Student: Which surface of the target, 60S ribosomal protein L22, does this 67-residue minibinder cover?

The target sequence: MAPSVKARGTAQKAAMKGKAGAKGGKVTNKYTINCSQPVSDKIFDLSAFEKFLHERIKVEGRTGNLGDNVAISQVGDGKIEVITHIPFSGRYLKYLTKKFLKKQQLRDWLRVVSTSKGVYELRFFNVVNDEGDEDED

The starting binder: SEEERKEKIRQLEEQKEQNTKVARRLLARYMEKKRKGEKVDENEAPFIKQMYNKIMKKINKKIKKLQ

Predicted structure:
């Protein structure tokens, strides 16, 4: 037995061609990441973030292969919408967002907050409320 | 090792430079809005400076630990 964090059920994933897998209604999720404030301030490149998500999200063990399983689009004024048709956690999306912020040297300026289920926002740290600024290791 | 320590210090100095660029970009954006007569939040510039100073102190502490 050589389990990995997500590979333990690989045989079951490969059997998704079964009719039951095609009718699994619980696998569709919608996530929104509101980047409007840092985009308006010209410190955040929304298209670069969209490309990063396209390149880093794994589908069927392969990056850059979103296909019909994950749709990423820019919506409104500075928001990213991610629609998934596979098991996909908001935590994974939040992790990737934080990783992008660190790559862009923005992690000390911006935090990723959950404003409601499946909805995230990039907010500047409040100087008064910044006691937890190193919790992102 | 001495080489690992020096490399970490160089990386921290690079982080200082990148964060300085971010702070300057934000202040330049604020000043541009003010010059154009756009409505600005009076706390924006003090906030940018305070966050910048906080970030610099954090990085400088890490450098001192390595020296």
């Amino acid at each position: 037995m050589a389990p990995s964090v997500k590979a333990r059920g690989t045989a079951q994933k490969a059997a998704m061609k079964g009719k039951a897998g095609a009718k699994g209604g619980k696998v569709t999720n919608k996530y929104t990441i509101n980047c409007s404030q840092p985009v308006s301030d010209k410190i955040f490149d929304l298209s670069a973030f969209e490309k990063f998500l396209h390149e880093r999200i794994k589908v069927e063990g392969r990056t850059g292969n979103l296909g019909d399983n994950v749709a990423i689009s820019q919506v409104g004024d500075g928001k990213i919408e991610v629609i998934t048709h596979i098991p996909f956690s908001g935590r994974y999306l939040k992790y990737l967002t934080k990783k992008f912020l660190k790559k862009q040297q923005l992690r000390d300026w911006l935090r990723v907050v959950s404003t409601s289920k499946g909805v995230y926002e990039l907010r500047f740290f409040n100087v008064v409320n910044d006691e937890g600024d190193e919790d992102e290791d | 090792s001495e080489e690992e320590r020096k490399e970490k210090i160089r990386q921290l100095e690079e982080q200082k430079e990148q964060n300085t660029k971010v702070a300057r970009r934000l202040l330049a954006r604020y000043m541009e809005k003010k010059r154009k007569g756009e409505k600005v939040d009076e706390n924006e510039a003090p906030f940018i400076k305070q966050m910048y100073n906080k970030i610099m102190k954090k990085i400088n502490k890490k450098i001192k630990k390595l020296q």

Tutor: Two binder helices lie across a patch of mostly loop residues. It includes the target's hydrophobic Ile43, Leu106, Trp109 and Phe124, with the acidic Asp41 and Asp108 alongside. All structures and binding outcomes here are computed, with no measurements behind them.

Student: The first mutant changes the binder's lysine 33 to arginine and lysine 58 to arginine. Lys33, in helix 1, grazes the target's Asp41, and Lys58, in helix 2, forms a salt bridge with its Asp108. What happens?

Tutor: Predicted binding is improved, making this the working design. Arg58 keeps the bridge and Arg33 has no steady partner, so the contacts leave the gain unexplained.

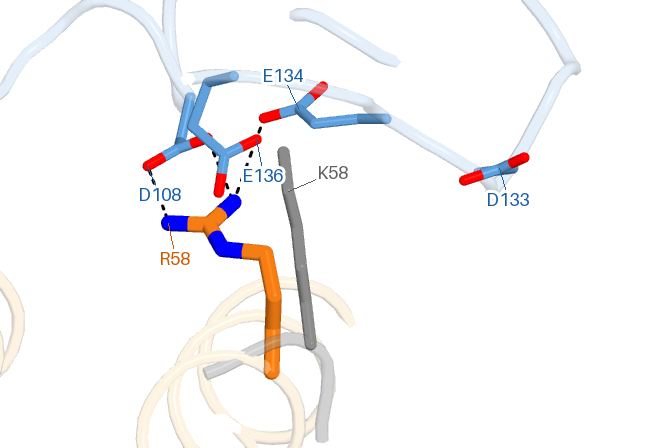
Lysine 58 to arginine near the target's Asp108, with the old side chain gray, the new one orange and target residues blue. The close-ups each come from a single predicted structure, whose polar contacts are dashed; the text follows the consensus of the predictions, so the two can differ.

Student: What about arginine 25 to lysine, tyrosine 52 to leucine and arginine 58 to lysine? Arg25 rests against the target's Lys42 and Ile43, hydrogen bonding to the Lys42 backbone. Tyr52 brushes the target's Trp109, and Arg58 bridges to Asp108.

Tutor: Predicted binding is about the same, so the working design stays. Lys25 keeps only Ile43, Lys58 loses the bridge, and Leu52 settles against Trp109. These differences may cancel, or matter little.

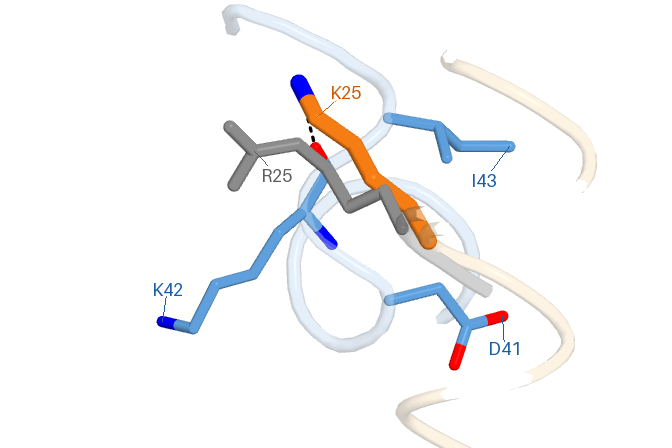
Arginine 25 to lysine beside the target's Asp41, Lys42 and Ile43.

Student: And arginine 25 to serine with tyrosine 52 to lysine, starting from those same contacts?

Tutor: This leaves predicted binding essentially unchanged, and neither is kept. Ser25 hardly reaches the target, Lys52 lies against Trp109, and the binder's Gln18 gains a hydrogen bond to the target's Gln104 backbone. Arg25 appears dispensable.

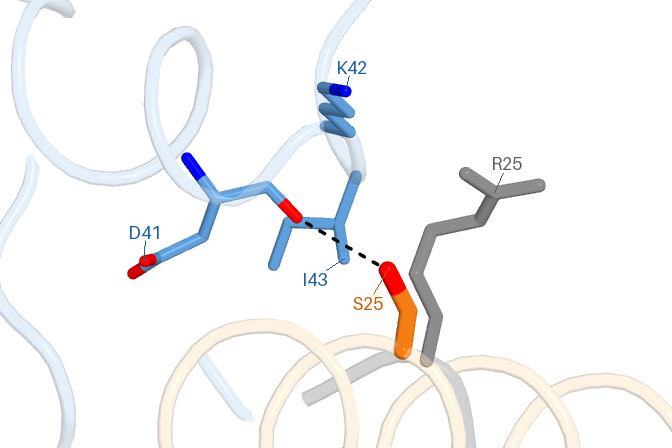
Arginine 25 to serine near the target's Asp41, Lys42 and Ile43.

Student: Suppose we make just tyrosine 52 to leucine and arginine 58 to lysine, by the target's Trp109 and Asp108 respectively.

Tutor: Predicted binding holds level, and the working design stands. Leu52 meets Trp109 and Lys58 retains the bridge, though the binder's Arg25 stops packing against Lys42. Either positive residue seems to serve at 58.

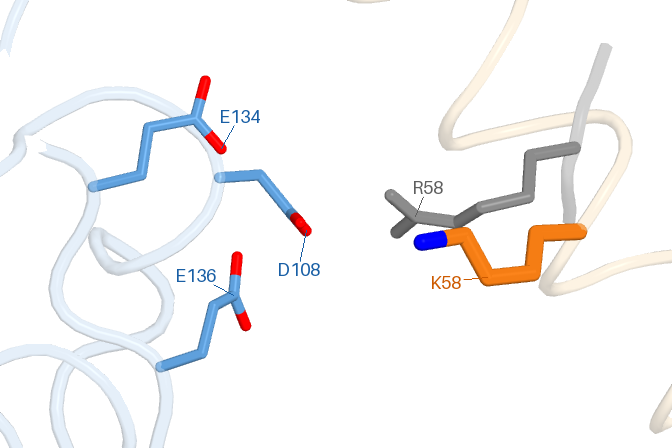
Arginine 58 to lysine with the target's Asp108, Glu134 and Glu136.

Student: Helix 2 presses Met51 and Ile55 against the target's Trp109, and Ile55 also meets Asp108. How about methionine 51 to tyrosine and isoleucine 55 to glycine?

Tutor: Predicted binding is reduced, so both are dropped. Tyr51 keeps Trp109 and hydrogen bonds to the Asp108 backbone, but Gly55 has no steady contact. The binder shifts, and its Ile48 leaves Trp109. Glycine removes packing and tends to loosen helices, though the bulkier tyrosine could also be responsible.

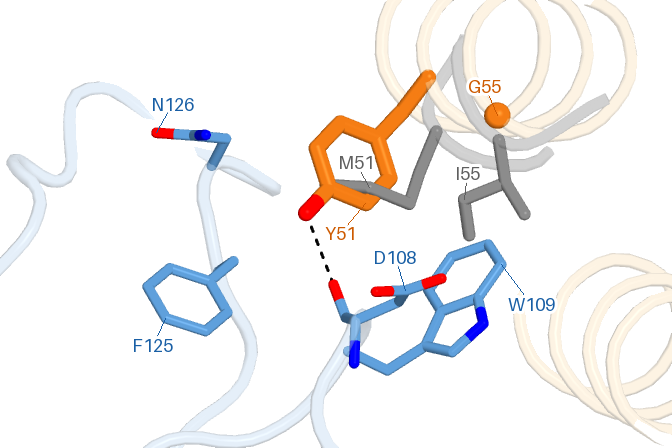
Methionine 51 to tyrosine and isoleucine 55 to glycine by the target's Asp108 and Trp109.

Student: In helix 1, Asn19 hydrogen bonds to the target's Trp109, and Leu26 nestles against Trp109 and Phe124. What follows from asparagine 19 to serine and leucine 26 to asparagine?

Tutor: Predicted binding is sharply reduced, and the model cannot place the binder reliably. Serine may be too short for that hydrogen bond, and polar asparagine probably suits the aromatic rings poorly. We keep neither.

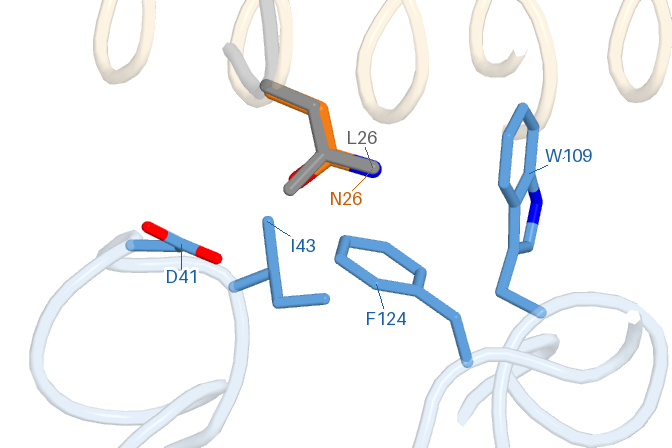
Leucine 26 to asparagine, overlaid on the earlier pose, near the target's Trp109 and Phe124.

Student: Consider leucine 26 to glycine, lysine 54 to tyrosine and lysine 62 to leucine. Leu26 has those aromatic partners, while the helix 2 lysines lack steady target contacts.

Tutor: The mutant is discarded, with predicted binding greatly reduced and no trustworthy pose. Losing Leu26 is the likeliest cause, since glycine would leave a hollow, but the other changes could contribute.

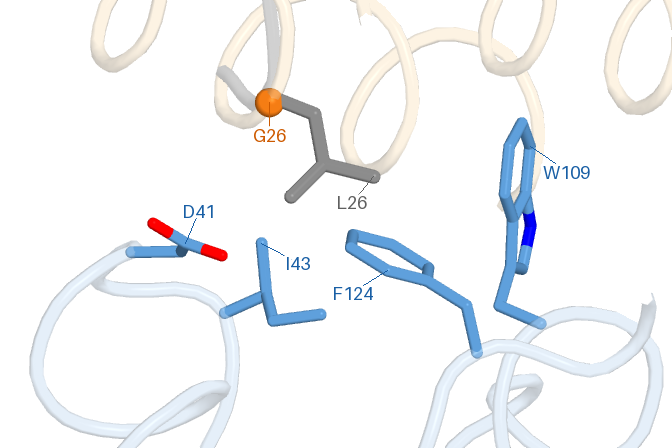
Leucine 26 to glycine, overlaid on the earlier pose, near the target's Ile43, Trp109 and Phe124.

Student: What of asparagine 19 to histidine and arginine 25 to glutamine? Asn19 bonds to the target's Trp109, and Arg25 lies along its Lys42 and Ile43.

Tutor: Together they improve predicted binding and enter the working design. His19 preserves the hydrogen bond and adds packing against the target's Gln105. Gln25 keeps both neighbors and hydrogen bonds to the Asp41 backbone, while the binder's Ile48 gains Phe124. A ring offers more surface, and glutamine removes a positive charge beside Lys42, so either could help.

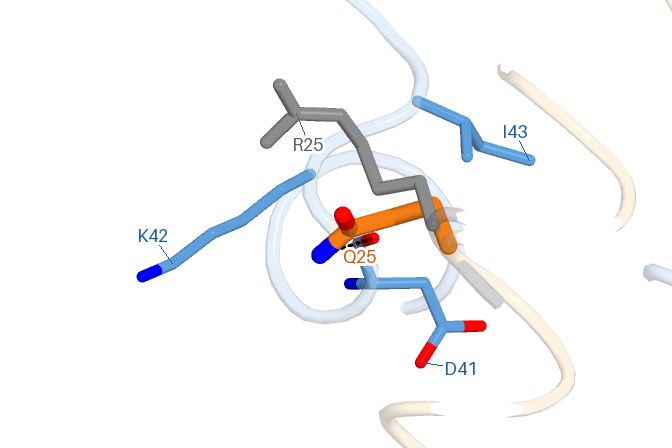
Arginine 25 to glutamine beside the target's Asp41, Lys42 and Ile43.

Student: Now histidine 19 to leucine, leucine 26 to lysine and glutamate 44 to threonine. His19 has those new contacts, Leu26 touches the target's Asp41, Ile43, Trp109 and Phe124, and Glu44 in helix 2 skims Phe124.

Tutor: Predicted binding is severely reduced, with no dependable placement, so none is retained. Leucine cannot make the side-chain hydrogen bond at 19, and lysine would put a charge among hydrophobic groups. Both are plausible causes.

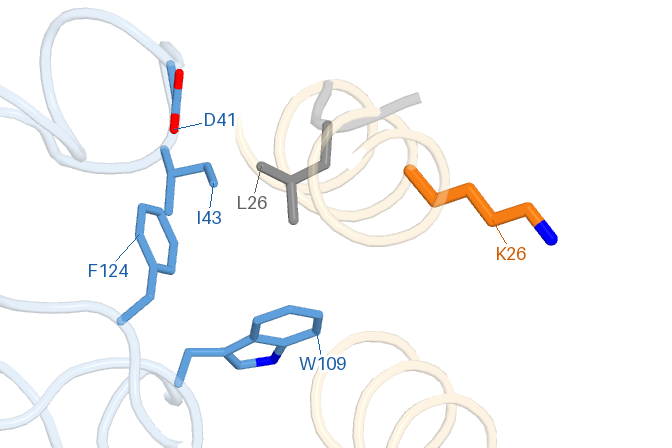
Leucine 26 to lysine among the target's Asp41, Ile43, Trp109 and Phe124.

Student: Take arginine 29 to lysine, isoleucine 48 to glutamate and tyrosine 52 to lysine. Arg29 hydrogen bonds to the target's Ser40 and bridges to Asp41, Ile48 sits against Trp109 and Phe124, and Tyr52 grazes Trp109.

Tutor: Here predicted binding is much reduced, and the working design stays. All the new side chains make only glancing contact, and the binder's Val22 loses the target's Leu106. Lysine at 52 is tolerated in an earlier mutant, which points toward the lost bonds at 29 or the charge at 48.

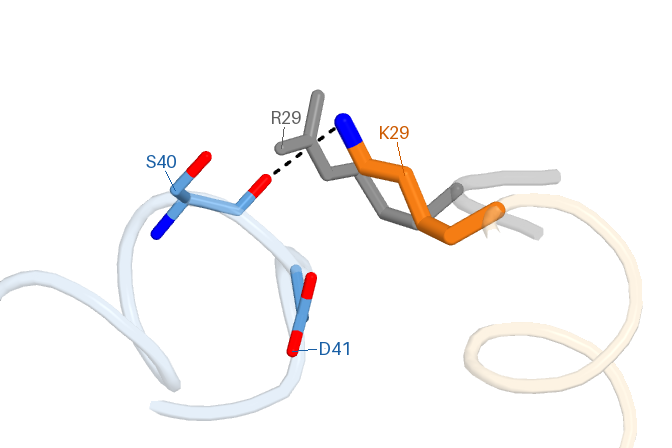
Arginine 29 to lysine near the target's Ser40 and Asp41.

Student: How do isoleucine 55 to lysine and arginine 58 to tyrosine fare? Ile55 covers the target's Asp108 and Trp109, and Arg58 pairs with Asp108.

Tutor: They heavily reduce predicted binding, leave the pose uncertain and are dropped. Tyrosine cannot form the salt bridge, and lysine probably replaces isoleucine's compact packing poorly.

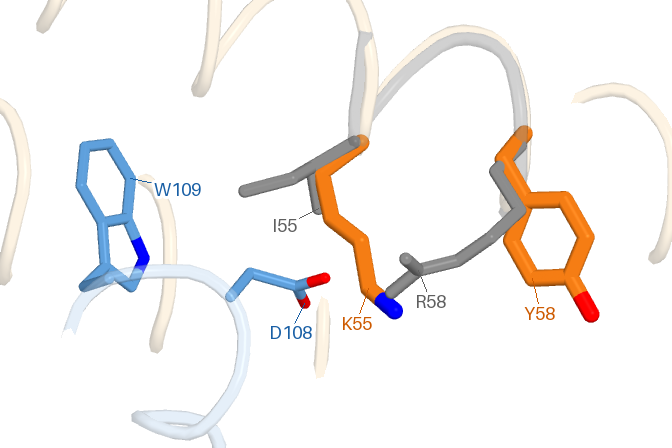
Isoleucine 55 to lysine and arginine 58 to tyrosine, overlaid on the earlier pose, by the target's Asp108 and Trp109.

Student: And valine 22 to isoleucine, phenylalanine 47 to glutamate and lysine 57 to arginine? Val22 in helix 1 meets the target's Leu106 and Trp109. In helix 2, Phe47 meets its Phe124 and Phe125, and Lys57 has no steady partner.

Tutor: Predicted binding is improved, and all three carry forward. Ile22 additionally reaches the target's Ile43 and Gln105, so its extra carbon may fill spare room. Glu47 only brushes Val127, and Arg57 stays unengaged. The binder's Met51 gains Val127 while Ile48 loses Phe124. Phe47 is evidently not essential.

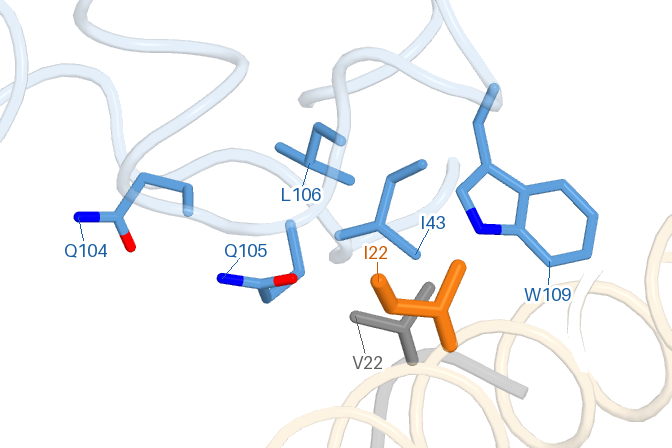
Valine 22 to isoleucine among the target's Ile43, Gln105, Leu106 and Trp109.

Student: His19 now lies against the target's Gln105 and Asp108 while bonding to Trp109. Glu47 skims Val127, and Tyr52 skims Trp109. What about histidine 19 to tyrosine, glutamate 47 to valine and tyrosine 52 to isoleucine?

Tutor: The result is a large reduction in predicted binding, so none stays. Tyr19 hydrogen bonds to Gln105 and Asp108 but no longer to Trp109. Val47 meets Phe124 and Ile52 meets Trp109, yet the binder's Leu26 loses Phe124 and Gln25 loses its backbone bond. The larger ring may unsettle helix 1.

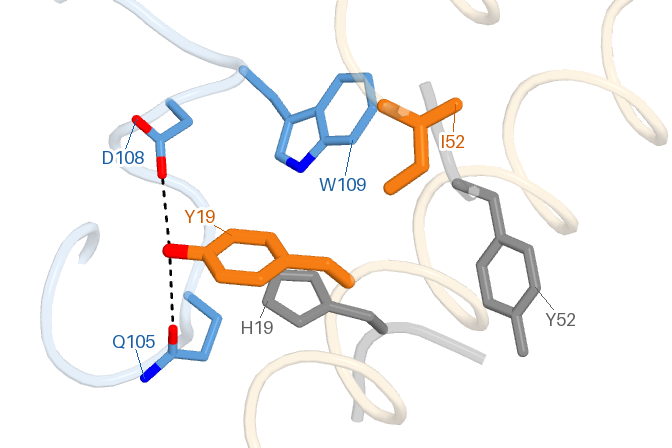
Histidine 19 to tyrosine and tyrosine 52 to isoleucine near the target's Gln105, Asp108 and Trp109.

Student: Then histidine 19 to asparagine, glutamate 47 to aspartate and isoleucine 48 to methionine? His19 and Glu47 start as before, and Ile48 leans on the target's Trp109.

Tutor: Predicted binding is reduced, and the working design stands. Asn19 keeps the hydrogen bond without histidine's packing, Asp47 has no steady contact, and Met48 scarcely reaches Trp109. Thinner packing probably explains the loss.

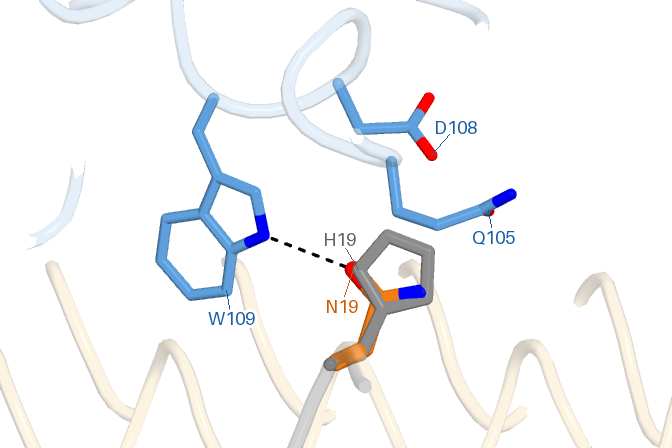
Histidine 19 to asparagine by the target's Gln105, Asp108 and Trp109.

Student: What happens with arginine 29 to valine, glutamate 44 to arginine and lysine 65 to arginine? Arg29 bonds to the target's Ser40 backbone and touches Asp41, close to the positive Lys42. Glu44 and Lys65 lack steady contacts.

Tutor: With predicted binding improved, this becomes the working design. Val29 rests on Asp41, and Arg44 bridges to Asp41 while lying against Phe124. The binder's Arg33 now bonds to Ser40 and bridges to Asp41 too, whereas Arg65 stays unengaged. Positive charge seems better placed, near the aspartate and away from Lys42.

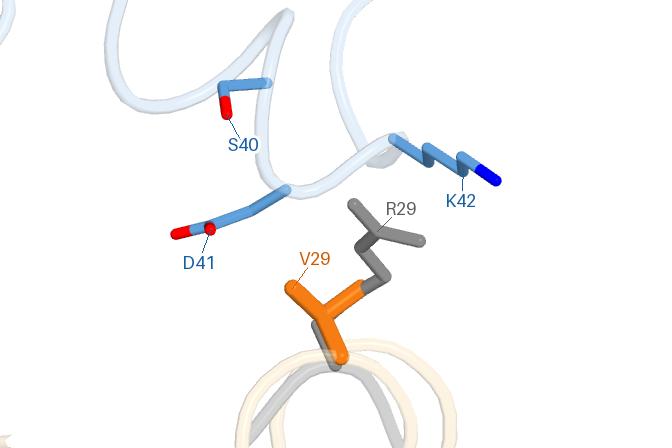
Arginine 29 to valine beside the target's Ser40, Asp41 and Lys42.

Student: Given those Arg44 contacts, and Ile48 against the target's Trp109, how about arginine 44 to methionine and isoleucine 48 to leucine?

Tutor: That pair reduces predicted binding and is set aside. Leu48 still meets Trp109, but Met44 holds neither Asp41 nor Phe124, so losing the arginine is the likelier cause.

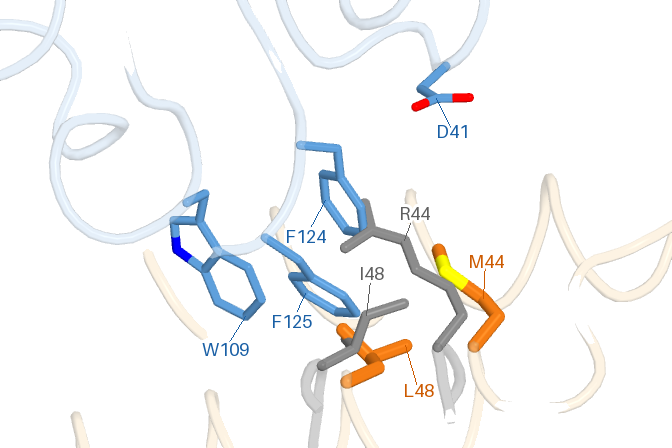
Arginine 44 to methionine and isoleucine 48 to leucine near the target's Asp41, Trp109 and Phe124.

Student: And leucine 26 to proline with arginine 44 to methionine? Both old residues touch the target's Asp41 and Phe124, and Leu26 also meets Ile43 and Trp109.

Tutor: Predicted binding is strongly reduced, so neither is adopted. Pro26 loses both aromatic partners, and Met44 only grazes Asp41. The drop exceeds that of the previous Met44 mutant, implicating proline, which can also kink a helix.

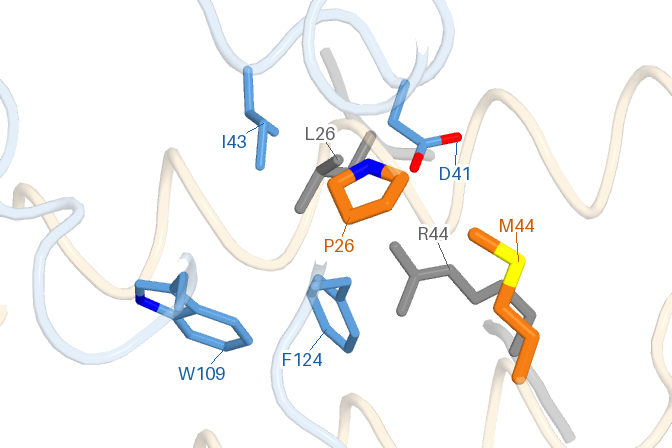
Leucine 26 to proline and arginine 44 to methionine near the target's Asp41, Ile43, Trp109 and Phe124.

Student: What about isoleucine 22 to proline and methionine 51 to asparagine? Ile22 touches the target's Ile43, Gln105, Leu106 and Trp109, and Met51 its Trp109 and Phe125.

Tutor: Predicted binding is reduced steeply, and both are discarded. Pro22 retains only Trp109. Asn51 keeps Trp109 and bonds to the Asp108 backbone but loses Phe125. That bond apparently cannot offset lost packing and possible helix strain.

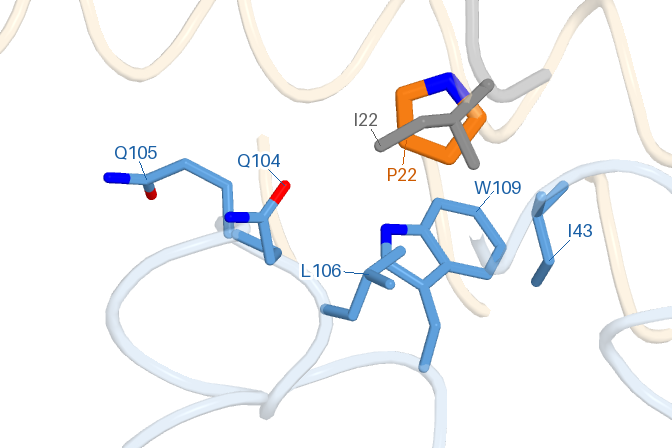
Isoleucine 22 to proline among the target's Ile43, Gln105, Leu106 and Trp109.

Student: Which design is best overall?

Tutor: The working design that gains Val29, Arg44 and Arg65. Its modelled interface is confident, and predicted binding is greatly improved over the start.

Its sequence: SEEERKEKIRQLEEQKEQHTKIARQLLAVYMERKRKGEKVDENRAPEIKQMYNKIMRRINKKIKRLQ

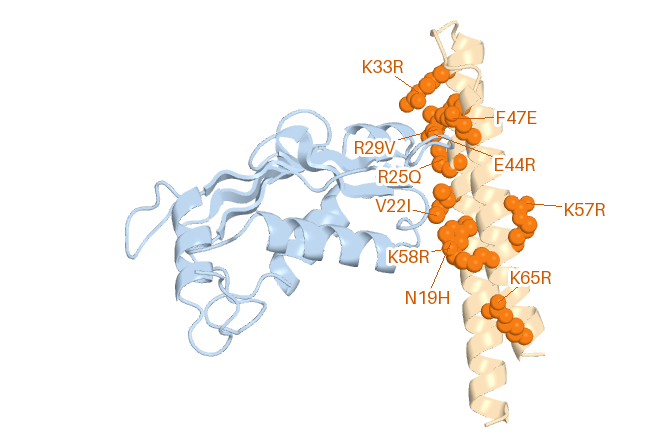
The final complex, with the target pale blue, the binder pale orange and side chains that differ from the start as orange spheres.

Student: So what does this target want from a binder?

Tutor: Every mutant combines changes, so individual roles are inferred. The predictions favor surrounding the target's Trp109 with hydrophobic side chains, namely the binder's Ile22, Leu26, Ile48, Met51 and Ile55, plus a histidine at 19 that both packs and hydrogen bonds. They also favor arginines at binder positions 33 and 44 for the target's Asp41, and a positive residue at 58 for its Asp108. Binder positions 25 and 52 look tolerant, and 47 needs no aromatic ring. The predictions disfavor glycine, proline or charge at the hydrophobic positions, and above all replacing Leu26.